The target was a type II toxin-antitoxin system RelE/ParE family toxin from the Erythrobacter/Porphyrobacter group.

Target sequence: MTAATRYSQAARGDLLDIWLHIAADDVTAADNQLGRLEAAVTRLRDFPDIGHHREDAGRSLRVLLQDSFLIIYRHEPDAGVVTIERIVHGSRNLTAIFDA

Starting nanobody, numbered sequentially along the chain: EVQLLESGGGLVQAGDSLRLSCAASGRTDDIFSMGWFRQAPGKEREFVAAILTFSGRAYYADSVKGRFTISRDNAKNTVYLQMNSLKPEDTAIYYCAASESIDPVRISRAEKYDYWGQGTQVTVSS

The two are predicted to dock like this:
Amino acid sequence: MTAATRYSQAARGDLLDIWLHIAADDVTAADNQLGRLEAAVTRLRDFPDIGHHREDAGRSLRVLLQDSFLIIYRHEPDAGVVTIERIVHGSRNLTAIFDA
Amino acid sequence: EVQLLESGGGLVQAGDSLRLSCAASGRTDDIFSMGWFRQAPGKEREFVAAILTFSGRAYYADSVKGRFTISRDNAKNTVYLQMNSLKPEDTAIYYCAASESIDPVRISRAEKYDYWGQGTQVTVSS
């Protein structure tokens, strides 16, 4: 029924950066932010296509906003997998992120 | 599938130190936290300590703060529990646990953990 979710190596680095940035001021807030990000990713297990579709360089990517962060992911329906590719602050240039 | 193997338990006297190890093998790329719970006879499992794999942030039960230290060897997917100033009330089976959840808020909750070791006995005599 539900899709499996996975985090790319880049998304794991993004999570560390997010946690460290917030934790410099408030460790509890940093922990809570990761909890809200996971809740959003959990919704993708049941509703993998709720993010805004974006066609970049022939890749099928979707973007879901959670707080001030963009969860950038792809859904592979045949494999039943949602891959979280990046988690970035909403002001970031999405084209530059995908080209890097 | 992830397998967890604890080692390092034993019989010691009050005031002694002991170091537990937990080695993770299998599909460890999706593990975001590892930790230790313990269970004394006739009691519920209780949280001891845990560590987030991506940040190294450690969390402790109040009853062990200042005496126990959790650490992780990233290269080996192994966590350690250094237990100092042991007391008879620390006597329990110690279980290693691992979770695929990135949410640190529930790190002390047993139901967060997807994988469990078979346990290692720690006995502290007075």

Nothing here rests on measured binding, and every structure and outcome was a prediction.

The first candidate combined D29F in CDR1 with R57H in CDR2 and was expected to be a stronger binder than the starting nanobody. D29 had offered only a backbone hydrogen bond to the target's R12. Phenylalanine kept that bond and also lay against the target's S8, Q9 and R12, while H57 touched the target's W19 and V27 just as arginine had. The added packing was a plausible explanation, though the mutations arrived together. This candidate became the current lead.

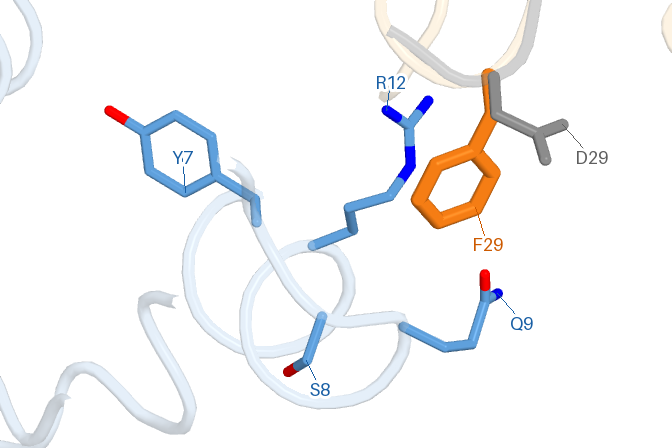
D29F beside target Y7, S8, Q9 and R12, with the old side chain gray, the new one orange and target residues blue. Each close-up shows one of several predicted models, with close polar atoms joined by dashes; some don't hold up in repeat predictions, and the text doesn't count them.

P104R, in CDR3, was predicted to be highly deleterious. Proline had rested against the target's D31 and L34, and with arginine no reliable binding pose emerged. A long, charged side chain may have been a poor substitute for a compact ring that also restrains the loop.

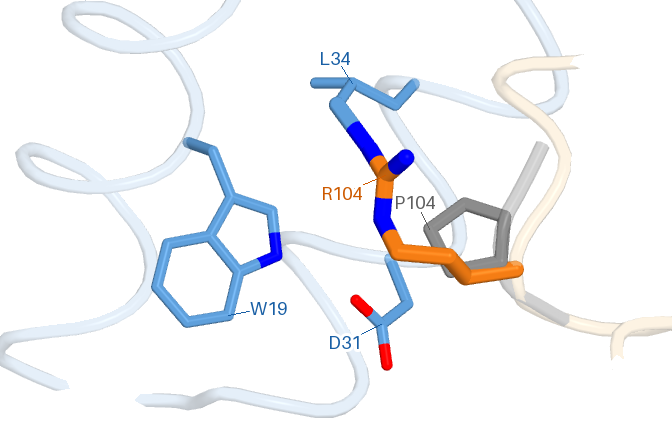
P104R with target W19, D31 and L34.

Also in CDR3, I102L was computed to be unfavorable. Like isoleucine, leucine contacted the target's Y7, L15 and E38, with a backbone hydrogen bond to E38, and it reached L34 as well. The contacts did not explain the loss, and the current lead stood.

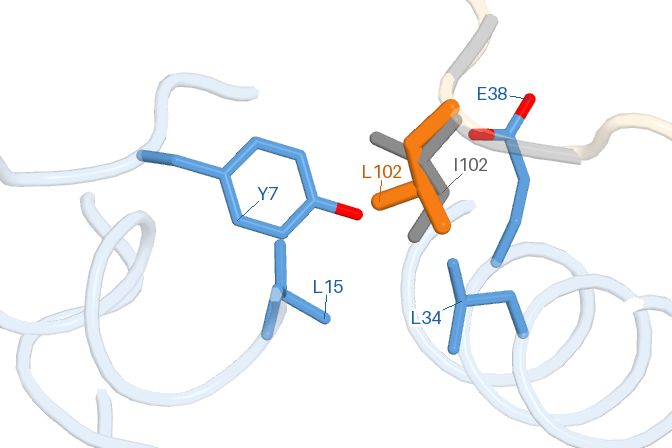
I102L among target Y7, L15, L34 and E38.

The candidate carrying D103K was expected to be a much weaker binder. This CDR3 aspartate had sat against the target's G35 and E38, with a backbone hydrogen bond to E38 despite their shared negative charge. Lysine might have relieved that repulsion, yet the complex could no longer be modelled with confidence.

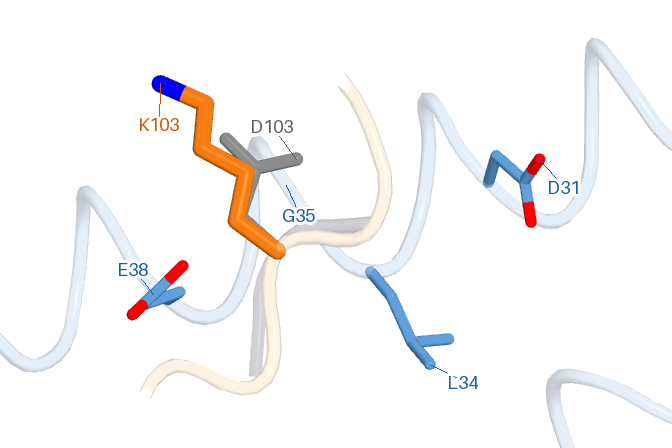
D103K near target D31, L34, G35 and E38.

V105T, further along CDR3, was predicted to be beneficial. Threonine contacted the target's D31 and N32, as valine had. It has nearly the same shape but trades a methyl for a hydroxyl, which probably suited these polar neighbors even though no new hydrogen bond appeared. The mutation joined the current lead.

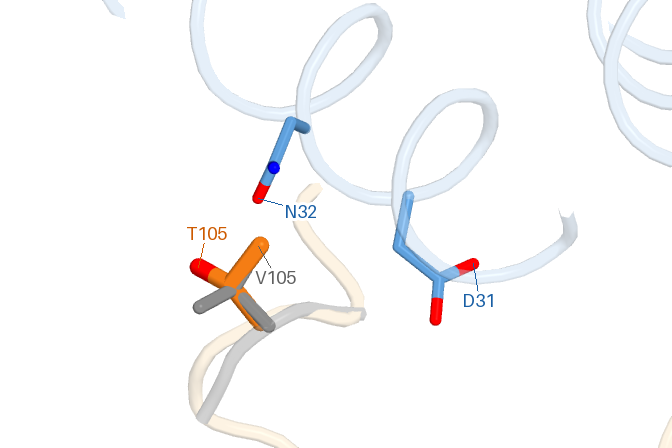
V105T beside target D31 and N32.

P104I was computed to be strongly unfavorable. Isoleucine still touched the target's D31 but lost L34. Elsewhere, the binder's Y59 stopped packing on D31, and its D103 stopped packing on the target's E38. A hydrophobic side chain was apparently not enough, perhaps because proline helped position the surrounding residues.

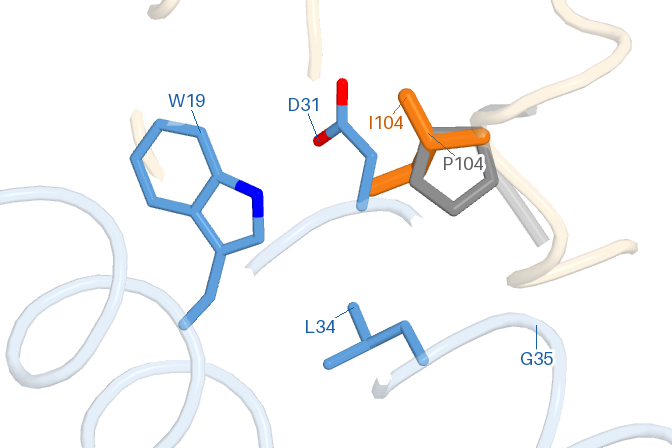
P104I with target W19, D31, L34 and G35.

Pairing Y59M in CDR2 with R106Q in CDR3 was predicted to be very harmful. Y59 had both packed against and hydrogen-bonded to the target's D31, whereas methionine made no lasting contact. The binder's L52 also lost the target's W19, and its T105 lost N32. Position 106 had no stable contact before or after, so suspicion fell on the missing tyrosine, without proof.

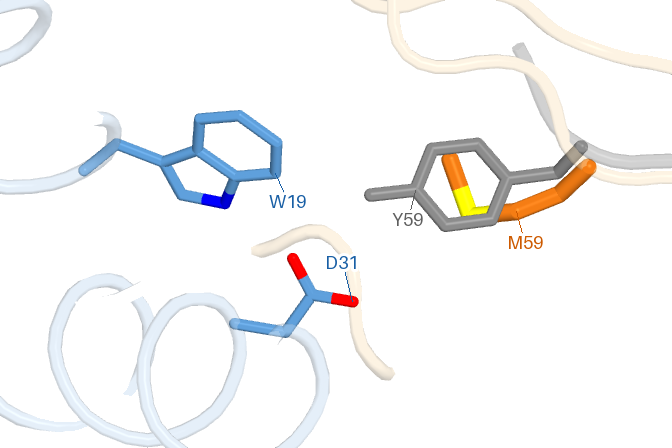
Y59M near target W19 and D31.

With F29Y and P104V, the nanobody was expected to be a far weaker binder. Y29 kept the packing and backbone bond to the target's R12, and exchanged packing on Q9 for a hydrogen bond to its backbone. V104, like isoleucine before it, held the target's D31 but not L34. That pattern pointed to the loss of proline, although the effect of F29Y could not be separated.

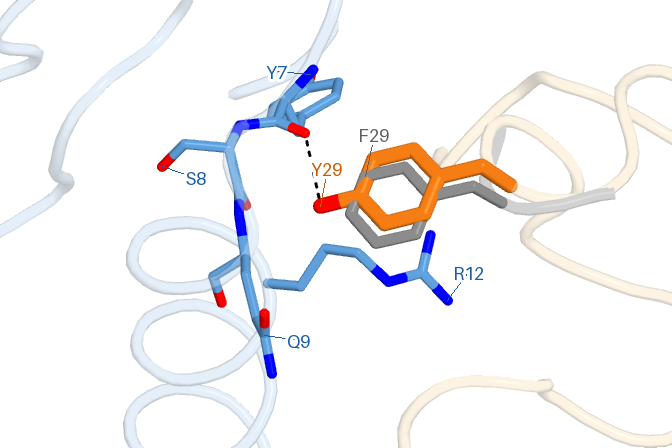
F29Y beside target Y7, S8, Q9 and R12.

L52F in CDR2, together with R106E, was computed to be highly unfavorable. Leucine had touched the target's W19, but phenylalanine met L34 instead. The binder's F54 lost both W19 and L34 while gaining R12, suggesting that the larger ring had displaced its neighbor. Position 106 still made no lasting contact, and a salt bridge gained between the binder's D30 and the target's R6 did not rescue the pair.

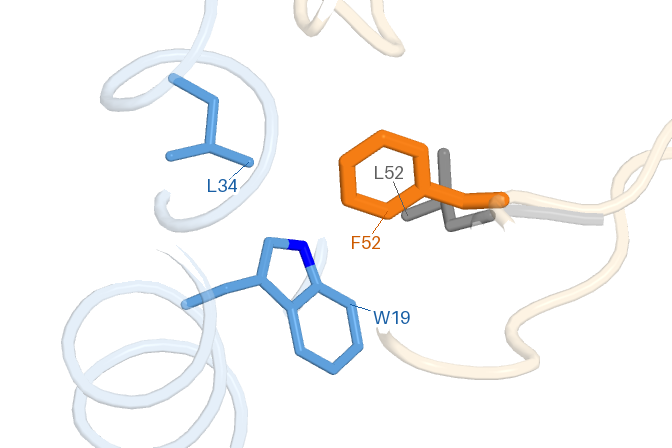
L52F with target W19 and L34.

S55A, in CDR2, was predicted to be helpful. Alanine lay against the target's W19 as serine had, and a small nonpolar group may have been a better match for that aromatic ring. In addition, the binder's F54 reached the target's L15, and its I31 gained a backbone hydrogen bond to R12. The current lead now carried D29F, S55A, R57H and V105T.

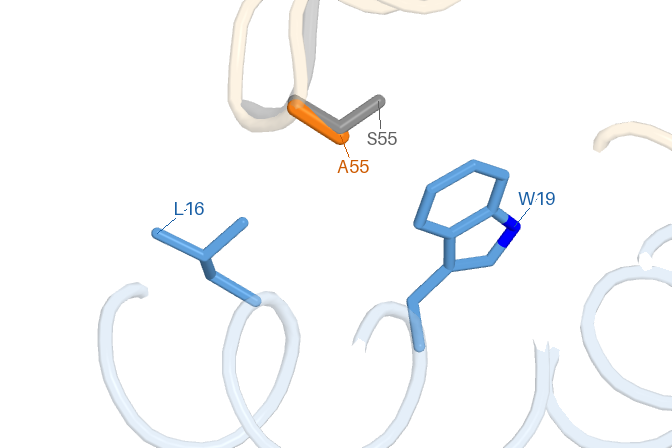
S55A near target L16 and W19.

Y59L was predicted to be severely deleterious, and it left no dependable pose. Leucine had no hydroxyl to replace tyrosine's hydrogen bond with the target's D31, and its nonpolar tip was probably a poor partner for a carboxylate.

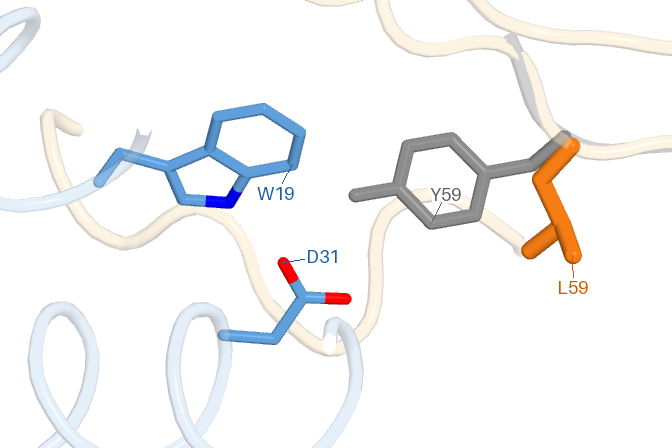
Y59L laid onto the earlier design's pose, with target W19 and D31.

The Y59V candidate was likewise expected to be a much weaker binder. Again the model could not place the nanobody confidently. Valine is shorter still, and presumably supplied neither the reach nor the polar group that had engaged the target's D31.

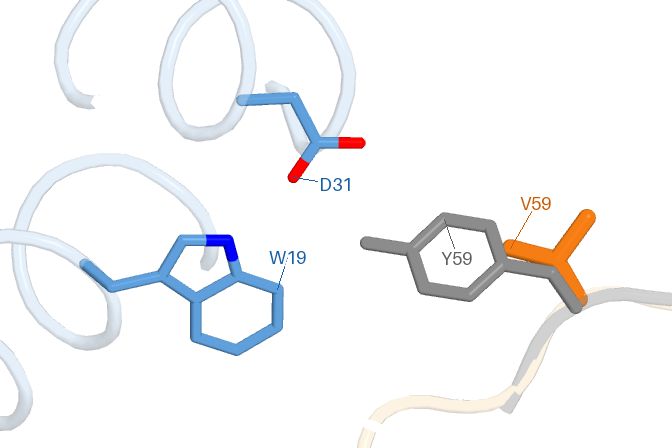
Y59V placed on the earlier design's pose, near target W19 and D31.

D103R was computed to be very unfavorable. Arginine stayed against the target's G35 and formed both a salt bridge and a backbone hydrogen bond with E38, which looked attractive locally. However, the binder's F29 lost the target's S8, and its T53 lost a hydrogen bond to R12. Taken with the lysine result, this suggested that a long, positive side chain here disturbed the wider fit more than charge pairing could repay.

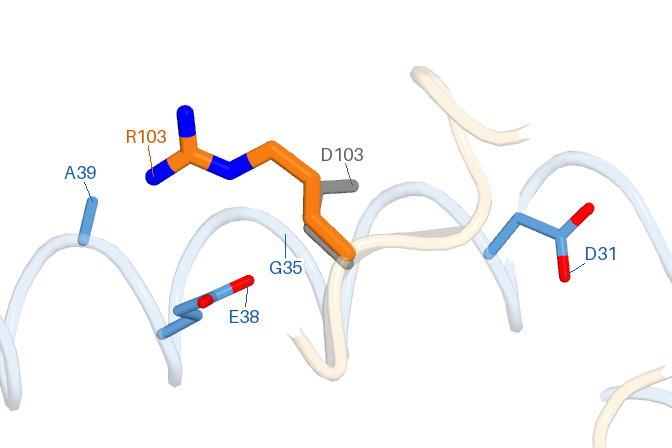
D103R with target D31, G35, E38 and A39.

Restoring two starting residues, through F29D and T105V, was predicted to be harmful. D29 kept the backbone bond to the target's R12 but gave up the packing on S8, Q9 and R12, while V105 touched the same residues as threonine. The binder's D30 gained a salt bridge to R12, but its I31 and T53 lost their hydrogen bonds there. The result agreed with the earlier gains at these positions, and F29 and T105 stayed.

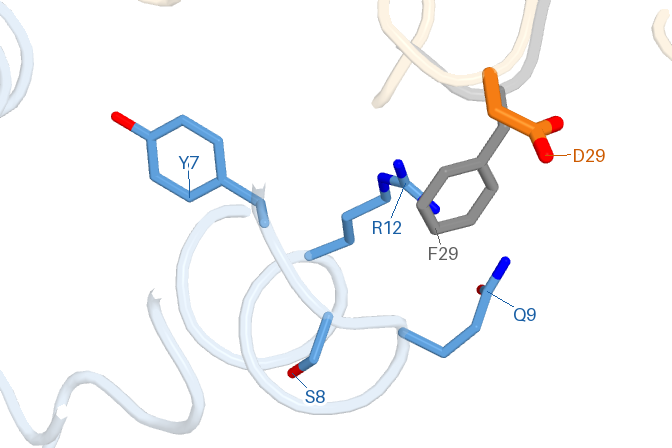
F29D beside target Y7, S8, Q9 and R12.

A candidate with F29S and D103R was expected to be a far weaker binder. Serine retained only the backbone bond to the target's R12. Arginine again paired with the target's E38 and touched G35, now along with D31, and the pose shifted. The binder's F32, I102 and P104 found new contacts, but in CDR2, L52 lost the target's W19, T53 lost R12 and F54 lost L15. D103R had already been costly alone, so serine's share was unclear.

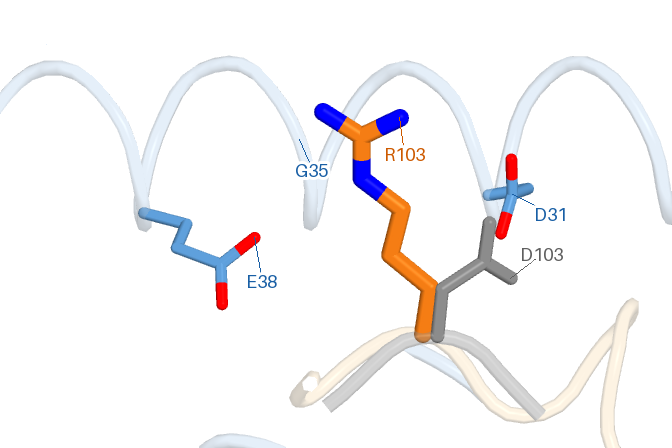
D103R with target D31, G35 and E38, showing the old binder laid onto the new pose.

L52V was predicted to be deleterious. The shorter valine no longer held the target's W19. The binder's F29 also lost S8, and its I31 and T53 lost their bonds to R12, although D30 gained a salt bridge there. Since phenylalanine had also missed W19, leucine seemed to have the appropriate size and shape.

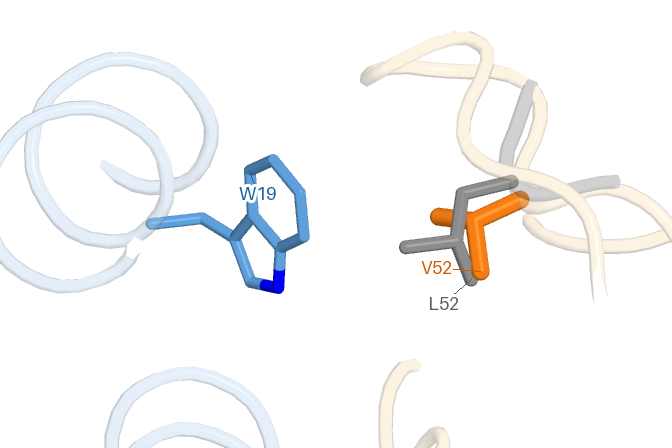
L52V near target W19.

Together, D30E in CDR1 and T105L were computed to be unfavorable. D30 had no stable contact in the current lead, and glutamate only grazed the target's R6 and R12. Leucine touched the target's D31 and N32 as threonine had. The contacts gave no clear explanation, though a larger nonpolar residue may have suited that polar patch less well.

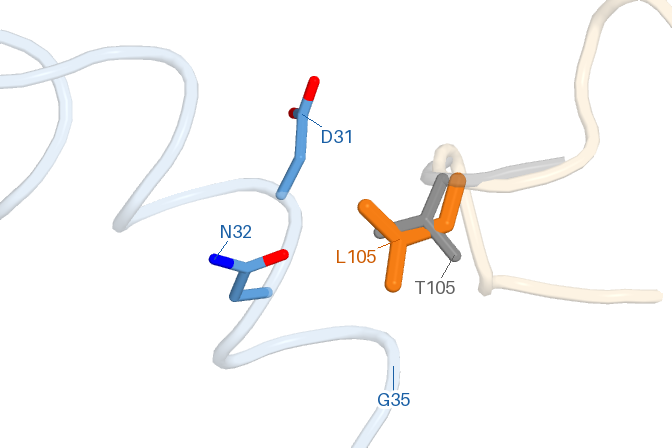
T105L with target D31, N32 and G35.

Combining F29D with H57K gave a candidate expected to be a weaker binder. D29 made only marginal contact with the target's R12, and K57 kept the target's W19 but lost V27. The binder's L52 also came away from W19, while its I31 and T53 lost their bonds to R12. Both mutations removed a ring that had packed on the target, so either could have contributed.

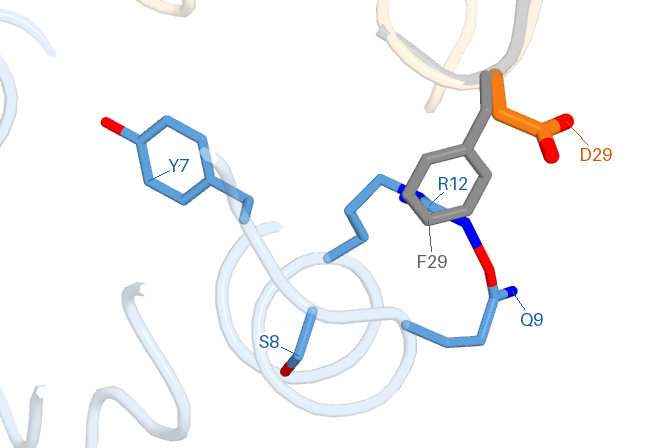
F29D near target Y7, S8, Q9 and R12.

Y59G was predicted to be extremely harmful. Removing the side chain took away the means of packing on and hydrogen-bonding to the target's D31, and no convincing pose remained. Glycine may also have loosened the local backbone, but the similar results with leucine and valine pointed to a need for tyrosine itself.

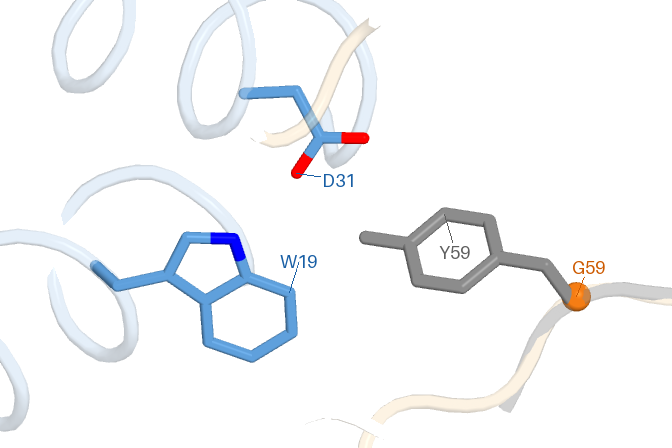
Y59G laid onto the earlier design's pose, with target W19 and D31.

The best design overall carried D29F, S55A, R57H and V105T. It had a confidently modelled interface and was expected to be a much stronger binder than the starting nanobody.

Final sequence: EVQLLESGGGLVQAGDSLRLSCAASGRTFDIFSMGWFRQAPGKEREFVAAILTFAGHAYYADSVKGRFTISRDNAKNTVYLQMNSLKPEDTAIYYCAASESIDPTRISRAEKYDYWGQGTQVTVSS

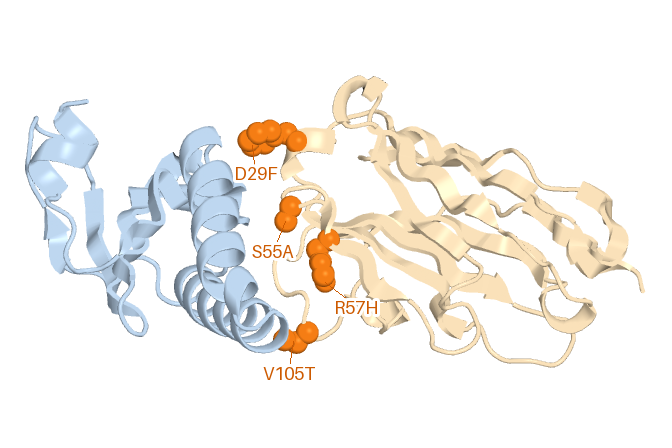
The whole final complex, with the target pale blue, the binder pale orange and the side chains that differ from the start as orange spheres.

Against this largely helical site, the predictions favored keeping the binder's Y59, with its ring and hydroxyl at the target's D31, and P104, fitted against D31 and L34. They preferred isoleucine at binder position 102, beside the target's Y7, L15 and E38, and the short aspartate at 103 despite the nearby negative charge. Around the target's W19, they favored leucine at 52 and alanine at 55, while a small polar threonine at 105 suited the target's D31 and N32. Phenylalanine at 29, lying along the target's S8, Q9 and R12, and histidine at 57 also belonged to the favored set, though neither was tested alone. The binder's F32, F54 and S101 made contacts too, but were never varied.

The changes to avoid, according to the predictions, were replacing Y59 or P104, putting lysine or arginine at 103, and shortening or probably enlarging L52. An extra contact or salt bridge was no guarantee of predicted improvement, especially when it came at the expense of packing on the target's W19 and L34 or hydrogen bonds to its R12.